Fitting a nanobody to a cupin domain

How does a binder hold a surface where oily side chains lie beside charged and polar ones? Covering the oily groups sheds water favorably, but covering a charge is costly unless something replaces the water around it. That is the problem posed by this site on an (S)-ureidoglycine aminohydrolase cupin domain-containing protein from Gammaproteobacteria. Every structure here is computed, and every change in binding is a prediction rather than a measurement.

The target sequence: MMLKLNTPITLDQLDSWGTVVDLGSTIVEGDANAYGKFTLGTPDQPSSGGYFGVTKSIFRMTYPFSEQATVVKGQVTLTNEDTGEKWTFKEGDSWIVEKGTKVLWQVDTDYFIKHYFSAN

The starting nanobody: QVQLQESGGGLVQPGGSLRLSCAASGDISSFLAMGWYRQSPGKQRELVATISSGGSTYHVYSVKGRFTISRENAKNAWYLQMNSLKPEDTGVYYCHALDKYFRGSWGQGTQVTVSS

This is the structural model for those sequences.
């Protein structure tokens, strides 16, 4: 399988996944409405990929898998709460994060969309 | 955790049709993804088709135009309509679902055999 990933993309092209609480996160601020669409497999499988979207908010999560992600729309500031390391990512920026990392998400724009690939 | 059961497999001639059904033991309206996979002898399990919670579908290139995934939330079921079957479509077909907690469930599989 080979799939061309769409850019630009908007939240109305993604499915509603409730809020980040439904996905195992803790909301600090904002509604944190979650959206998604899978592009390869699903997260219960050894490899998966998908779009994830979220509205302006602050929330905490612990990564249940290792992930590479690229920003498709908007801006996010991530803090590694284990180390204090903090970075702001805008459209076209990417990150890698290991399974088990505790991350504070600050969605800086009205909404944010990434494409990710995950393993384990 | 939800239980999944496939039905509708069997022996069919090339060019024939089958309709597979996946029945879930619980409400599917909150599932994030539902799908069909297949496994041919000596090969790994491969994706055939998916339907998302919002109703968007994807079919792999080899079945596009011949197979159609659909769902009926009221019956807690989704389906694979298989038309213009070829010998290459022979294998065990599994339904799969991902719930809203990112937990995956698989059925036990149903055999599809396309043979003269």
């Amino acid at each position: 399988m080979m799939l061309k990933l769409n850019t630009p993309i908007t939240l109305d092209q993604l499915d509603s996944w409730g809020t980040v609480v439904d996905l195992g996160s803790t909301i600090v601020e904002g509604d944190a409405n979650a959206y998604g669409k899978f592009t390869l497999g699903t997260p219960d499988q050894p490899s998966s990929g998908g779009y994830f979207g979220v509205t302006k908010s602050i929330f905490r999560m612990t990564y249940p898998f290792s992930e590479q992600a690229t920003v498709v729309k908007g801006q996010v500031t991530l803090t590694n709460e284990d180390t204090g390391e903090k970075w702001t990512f805008k459209e076209g920026d990417s990150w890698i994060v290991e399974k088990g990392t505790k991350v504070l998400w600050q969605v800086d724009t009205d909404y944010f969309i990434k494409h990710y690939f995950s393993a384990n | 955790q939800v239980q999944l059961q496939e039905s509708g497999g069997g022996l069919v001639q090339p060019g024939g049709s089958l309709r597979l059904s996946c029945a879930a033991s619980g409400d599917i309206s909150s599932f994030l993804a539902m799908g069909w996979y297949r496994q041919s002898p000596g090969k790994q399990r491969e994706l055939v088709a998916t339907i998302s919670s919002g109703g968007s579908t994807y079919h792999v290139y080899s079945v596009k135009g011949r197979f159609t995934i659909s769902r009926e939330n009221a019956k807690n079921a989704w389906y694979l309509q298989m038309n213009s079957l070829k010998p290459e479509d022979t294998g065990v077909y599994y339904c799969h679902a991902l719930d809203k907690y990112f937990r995956g469930s698989w059925g036990q599989g149903t055999q599809v055999t396309v043979s003269s």

Numbering runs sequentially along each chain, with no antibody scheme. The target presents D15, W17 and F38 on strands, and T42, P43, D44 and Q45 on a loop. From the binder's CDR1, L32 lies against W17 and F38, with A33 also on F38. In CDR2, S52 and the G54 backbone hydrogen-bond to D15, while Y58 rests on the target's M1. CDR3 brings H96, L98 and F102 to the loop and the aromatic rings, and framework Y37 hydrogen-bonds to Q45. Each trial alters the binder and is compared with the working design, the best one so far.

Would swapping S to D at position 53 and L to W at position 98 leave binding unaffected? No, predicted binding falls sharply. S53 in CDR2 only grazes the target's D15, S16 and W17, while L98 in CDR3 nestles against F38, T42, P43 and D44. The variant has no reliable placement on the target. Charge repulsion at 53 or crowding at 98 could be responsible, and this trial cannot separate them. Neither swap is kept.

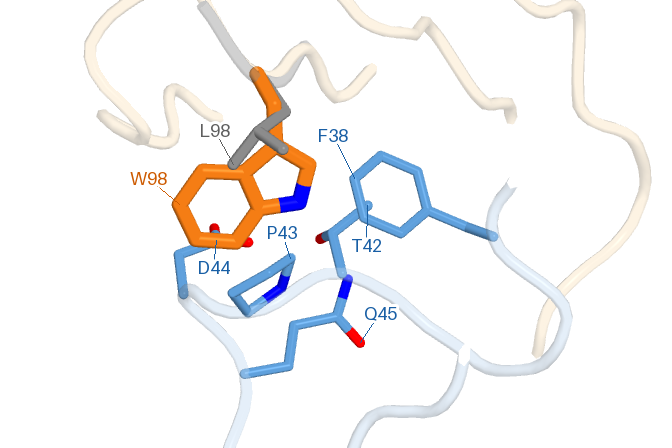
L to W at position 98, laid onto the earlier pose near F38, T42, P43 and D44, with the old side chain gray, the new one orange and target residues blue. The close-ups each come from a single predicted structure, whose polar contacts are dashed; a bond that most other predictions lack is treated as absent in the text.

Is a variant with L to V at position 32 and Y to L at position 58 worth pursuing? No, it is predicted to bind worse. V32 still meets the target's W17 and F38, and position 58 trades M1 for L3. The binder gains some packing elsewhere, but its G54 loses the bond to D15 and its L98 leaves P43. The shorter valine may seat the binder differently, though either swap could be the cause. Both are dropped.

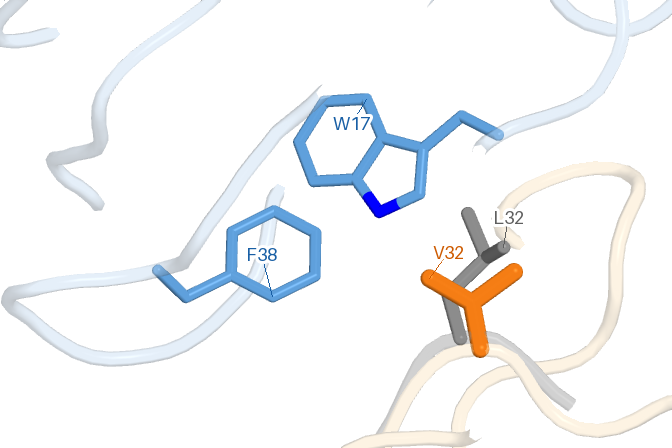
L to V at position 32, beside the target's W17 and F38.

How does binding shift, if at all, with S to D at position 53 alone? It shifts far downward in the prediction. The serine sits lightly by the target's D15, S16 and W17, whereas the aspartate finds no lasting partner and the binder takes a different pose. Repulsion from D15 is a plausible reason. This swap suffices for a large loss without the tryptophan at 98, and the serine stays.

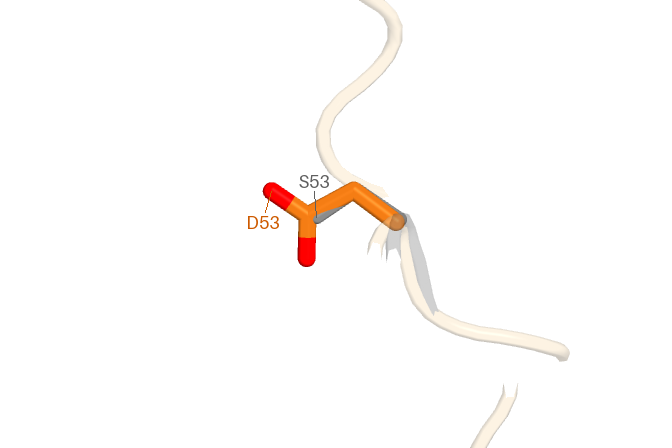
S to D at position 53, with the old binder laid onto the new pose and no target residue near enough to draw.

Is binding impaired by F to N at position 102? Yes, severely, as modelled. This CDR3 phenylalanine lies against the target's W17 and P43, both rings that suit a flat, nonpolar partner. With the smaller, polar asparagine, no dependable complex emerges, probably because that cover is lost. F102 remains.

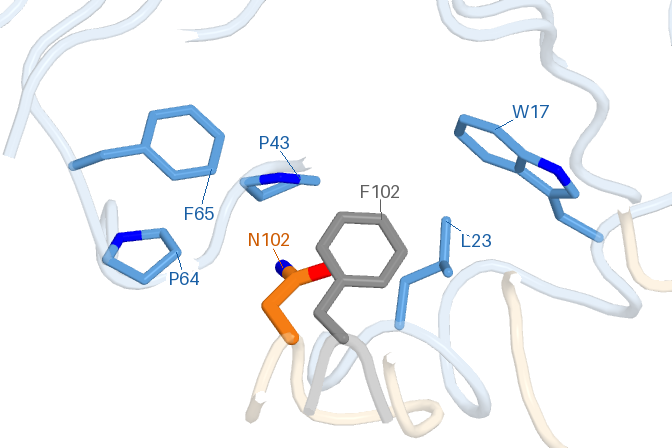
F to N at position 102, with the target's W17, L23, P43, P64 and F65.

What should we expect from L to D at position 98? Binding is likely much weaker than in the working design. The leucine bridges the target's F38 and the loop from T42 to D44, and the aspartate variant cannot be placed with confidence. Presumably a carboxylate fits poorly between an aromatic ring and another acid. The swap is discarded.

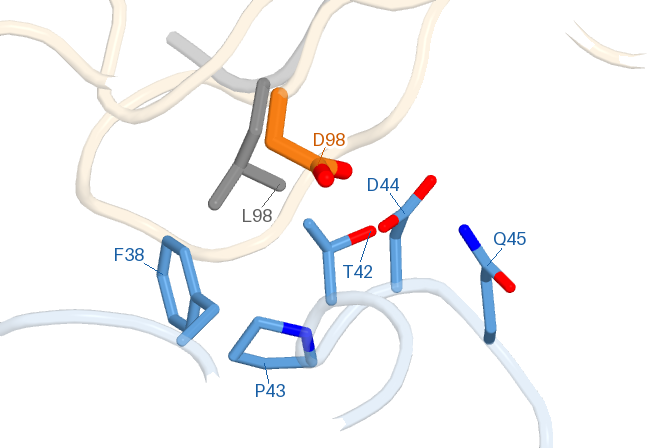
L to D at position 98, laid onto the earlier pose near the target's F38 and T42 through Q45.

Is it true that S in place of F at position 102 would make no difference? No, computed binding drops steeply. The ring's contacts with the target's W17 and P43 give way to an uncertain pose. Two small polar replacements now agree, suggesting that this spot needs nonpolar bulk. The starting sequence remains the working design.

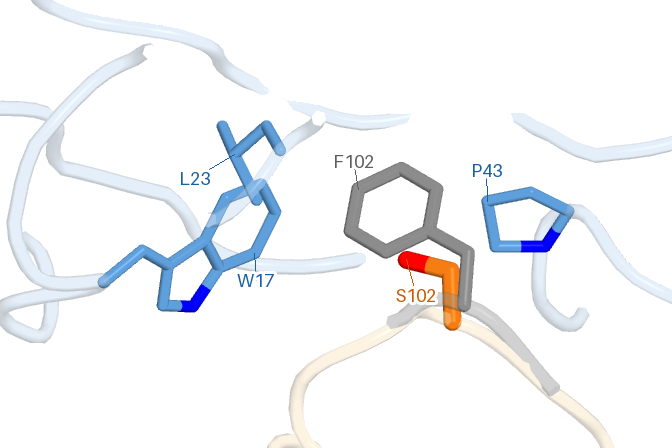
F to S at position 102, laid onto the earlier pose beside the target's W17, L23 and P43.

Are S to T at position 56 and Y to K at position 58 worth pursuing together? Not for binding, which is predicted to stay about the same. Serine and threonine alike just brush the target's K37. At 58, the tyrosine's packing on M1 is replaced by a lysine hydrogen bond to the F38 backbone, perhaps an even exchange. The pair is not adopted.

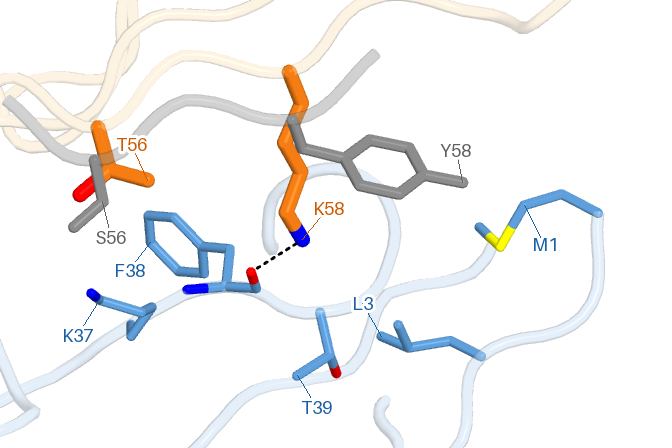
Y to K at position 58 and S to T at position 56, near the target's M1, K37 and F38.

Which way, if any, does Y to L at position 101 move binding? Upward, according to the prediction. The CDR3 tyrosine hardly reaches the target's D22, but the leucine settles against L23 in the same helix. The binder's K100 also comes to rest on L23, while Y58 loosens from M1. Leucine against leucine buries oily surface, a likely source of the gain. This variant becomes the working design.

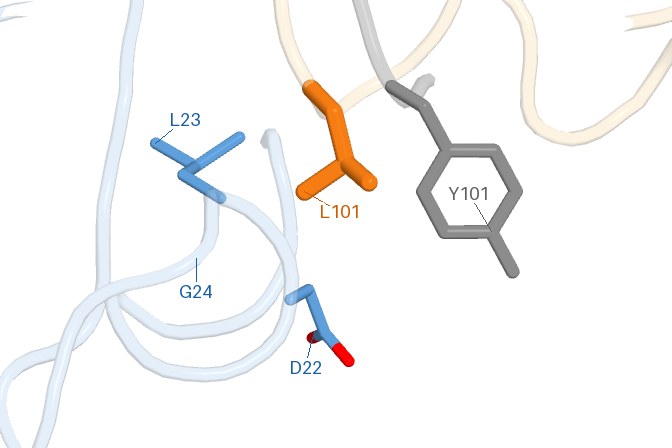
Y to L at position 101, beside the target's D22, L23 and G24.

Does H to Y at position 96 impair binding? No, predicted binding is essentially preserved. The histidine leans on the target's T42 and hydrogen-bonds to D44, and the tyrosine both packs against and bonds to each of them. The binder's G104 backbone gains a bond to D44, but L98 loses touch with P43. A richer set of contacts need not mean a better design, and H96 stays.

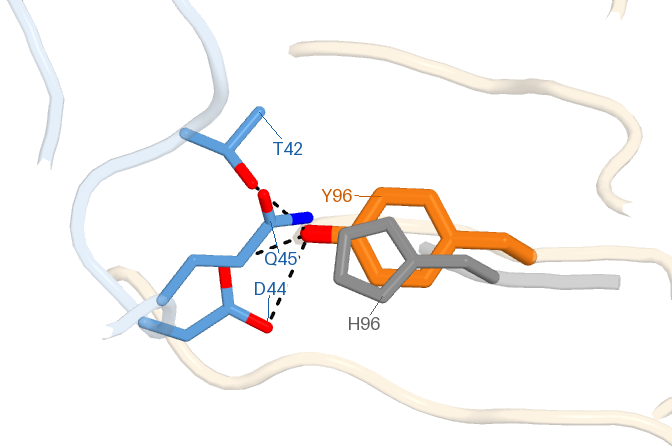
H to Y at position 96, with the target's T42, D44 and Q45.

What is the expected outcome of S to T at position 56 with K to P at position 100? Binding is likely improved. Position 56 still only skims the target's K37, and the proline makes less contact with D22 and L23 than the lysine does, so the contacts do not explain the gain. Proline restricts the backbone and might steady CDR3, but neither swap is tested alone. Both enter the working design.

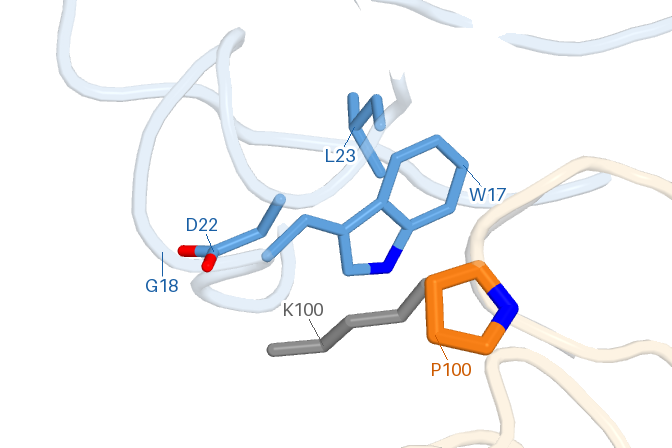
K to P at position 100, near the target's W17, G18, D22 and L23.

Would Y to K at position 58, on its own, leave binding unaffected? Yes, it is essentially unchanged in the model. The tyrosine now scarcely meets the target's M1, and the lysine again bonds to the F38 backbone. That bond may do little more than replace one to water. Y58 is retained.

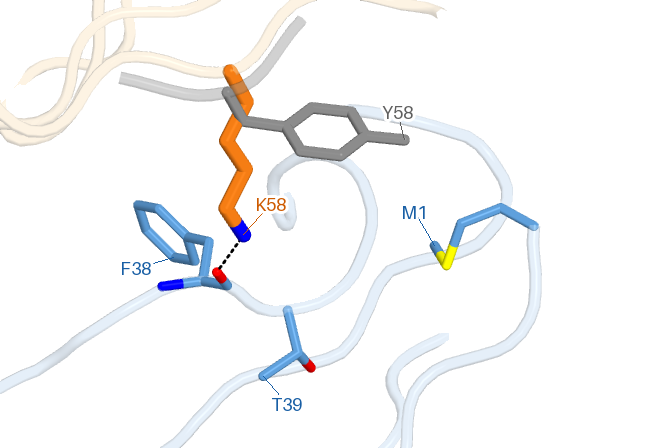
Y to K at position 58, with the target's M1, F38 and T39.

Is G to Y at position 54 worth pursuing? No, it is expected to bind far worse. The glycine's backbone hydrogen-bonds to the target's D15, and the tyrosine variant yields no trustworthy pose. A large ring may find no room here, or the CDR2 turn may need glycine's backbone freedom. The glycine stays.

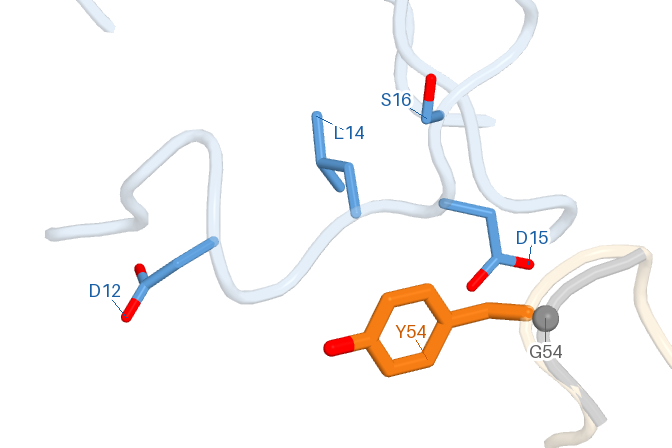
G to Y at position 54, laid onto the earlier pose near the target's D12, L14, D15 and S16.

How does binding respond to L to Y at position 32? The computed shift is strongly downward. Leucine touches both W17 and F38 of the target, while tyrosine keeps only W17 and the binder moves. The hydrogen bond that its S53 makes to W17 in the working design disappears, as does the packing of L101 on L23. The ring seems to push the partners out of register, and it is not kept.

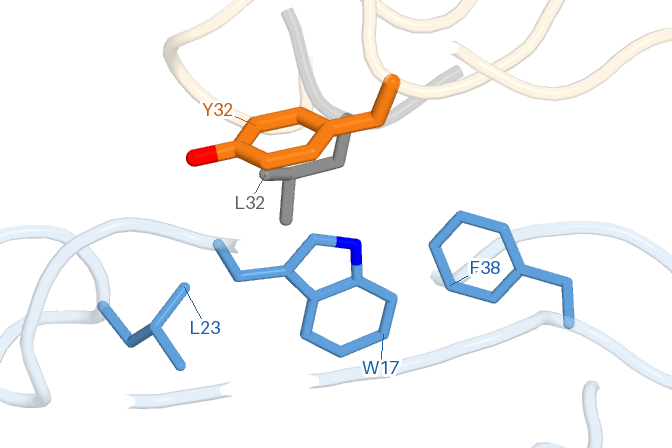
L to Y at position 32, with the target's W17, L23 and F38.

Is binding impaired by L to E at position 32 with A to L at position 33? Yes, heavily, in the prediction. Both original side chains lie on the target's F38, with L32 also on W17, and the variant has no credible placement. A charge against aromatic faces or extra bulk at 33 could each account for this. Both swaps are set aside.

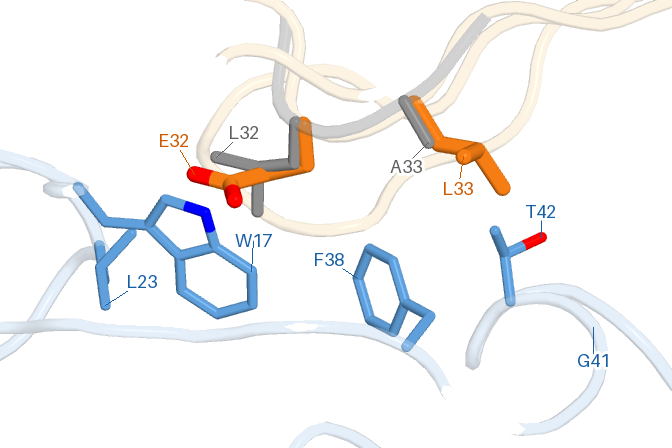
L to E at position 32 and A to L at position 33, laid onto the earlier pose near the target's W17, F38 and T42.

What should we expect from L to F at position 32? Binding is likely far weaker. The leucine's fit against the target's W17 and F38 is replaced by an unresolved pose. Phenylalanine lacks tyrosine's hydroxyl and still fares badly, which points to size and shape as the trouble. L32 stays.

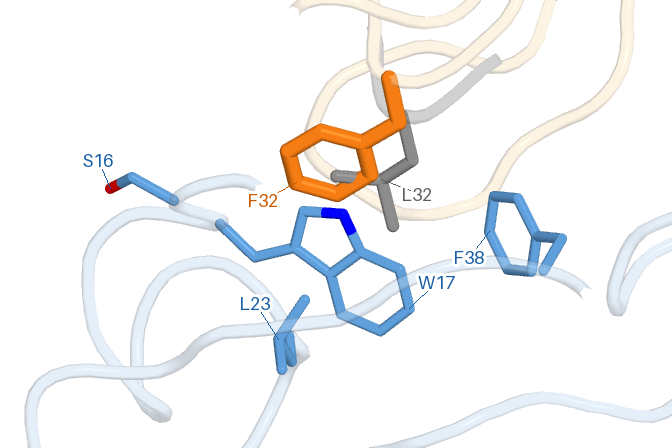
L to F at position 32, beside the target's S16, W17, L23 and F38.

Would L to Y at position 32 with T to I at position 56 leave binding as it is? No, the predicted loss is large. In place of L32 on the target's W17 and F38 and T56 grazing K37, we get no dependable arrangement. Tyrosine at 32 already causes a large loss alone, so we learn only that the isoleucine does not rescue it. Neither is carried forward.

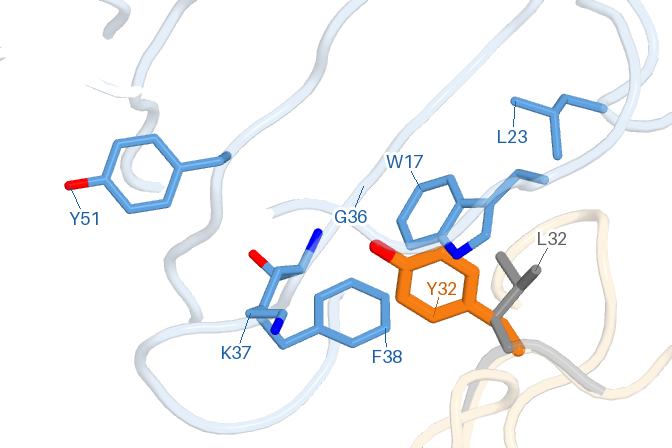
L to Y at position 32, laid onto the earlier pose near the target's W17, L23, K37 and F38.

Is S to I at position 53 worth pursuing? Yes, it is predicted to bind better. The serine's hydrogen bond to the target's W17 gives way to isoleucine packing against D15, and the binder's G54 loses its backbone bond to D15. Added surface contact apparently outweighs those bonds, without the like charge that aspartate brings here. The swap joins the working design.

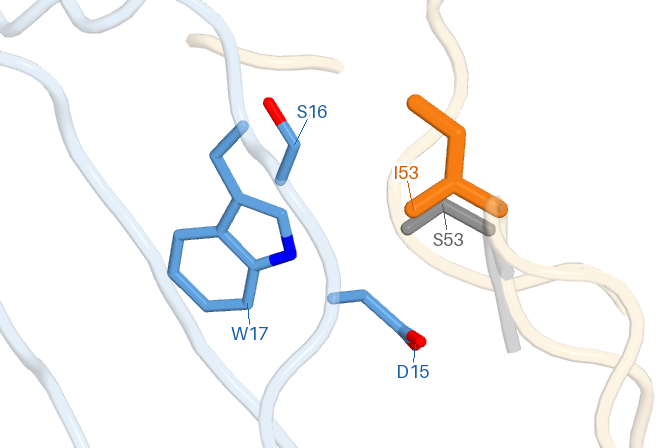
S to I at position 53, with the target's D15, S16 and W17.

That design is the best overall, with a confidently modelled interface and far better predicted binding than the start. It carries S to I at position 53, S to T at position 56, K to P at position 100 and Y to L at position 101.

Its sequence: QVQLQESGGGLVQPGGSLRLSCAASGDISSFLAMGWYRQSPGKQRELVATISIGGTTYHVYSVKGRFTISRENAKNAWYLQMNSLKPEDTGVYYCHALDPLFRGSWGQGTQVTVSS

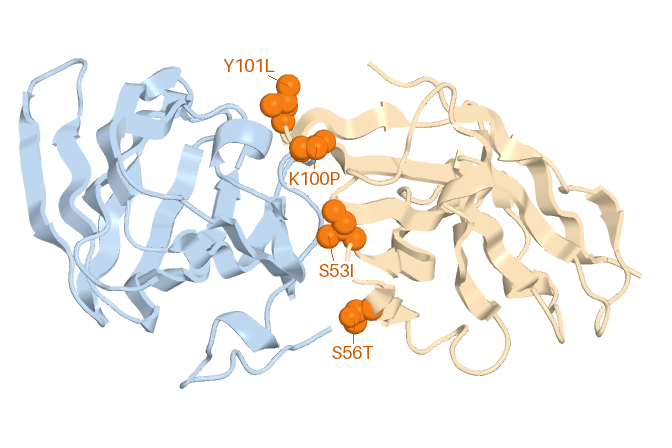
The final complex, with the target pale blue, the binder pale orange and the side chains that differ from the start as orange spheres.

So what does this target want? The predictions favor well-fitted nonpolar side chains over its W17, F38, P43 and L23. The binder supplies these with leucines at 32, 98 and 101 and phenylalanine at 102, alongside a small alanine at 33. Around them, the binder's S52, H96 and Y37 offer hydrogen bonds to the target's D15, D44 and Q45, and tyrosine serves about equally at 96. Beside D15, the predictions prefer isoleucine at 53 and glycine at 54. Threonine at 56 and proline at 100 are favored as a pair, while 58 accepts tyrosine or lysine. They argue against aspartate at 53 or 98, small polar residues at 102, and aromatic rings at 32 or 54.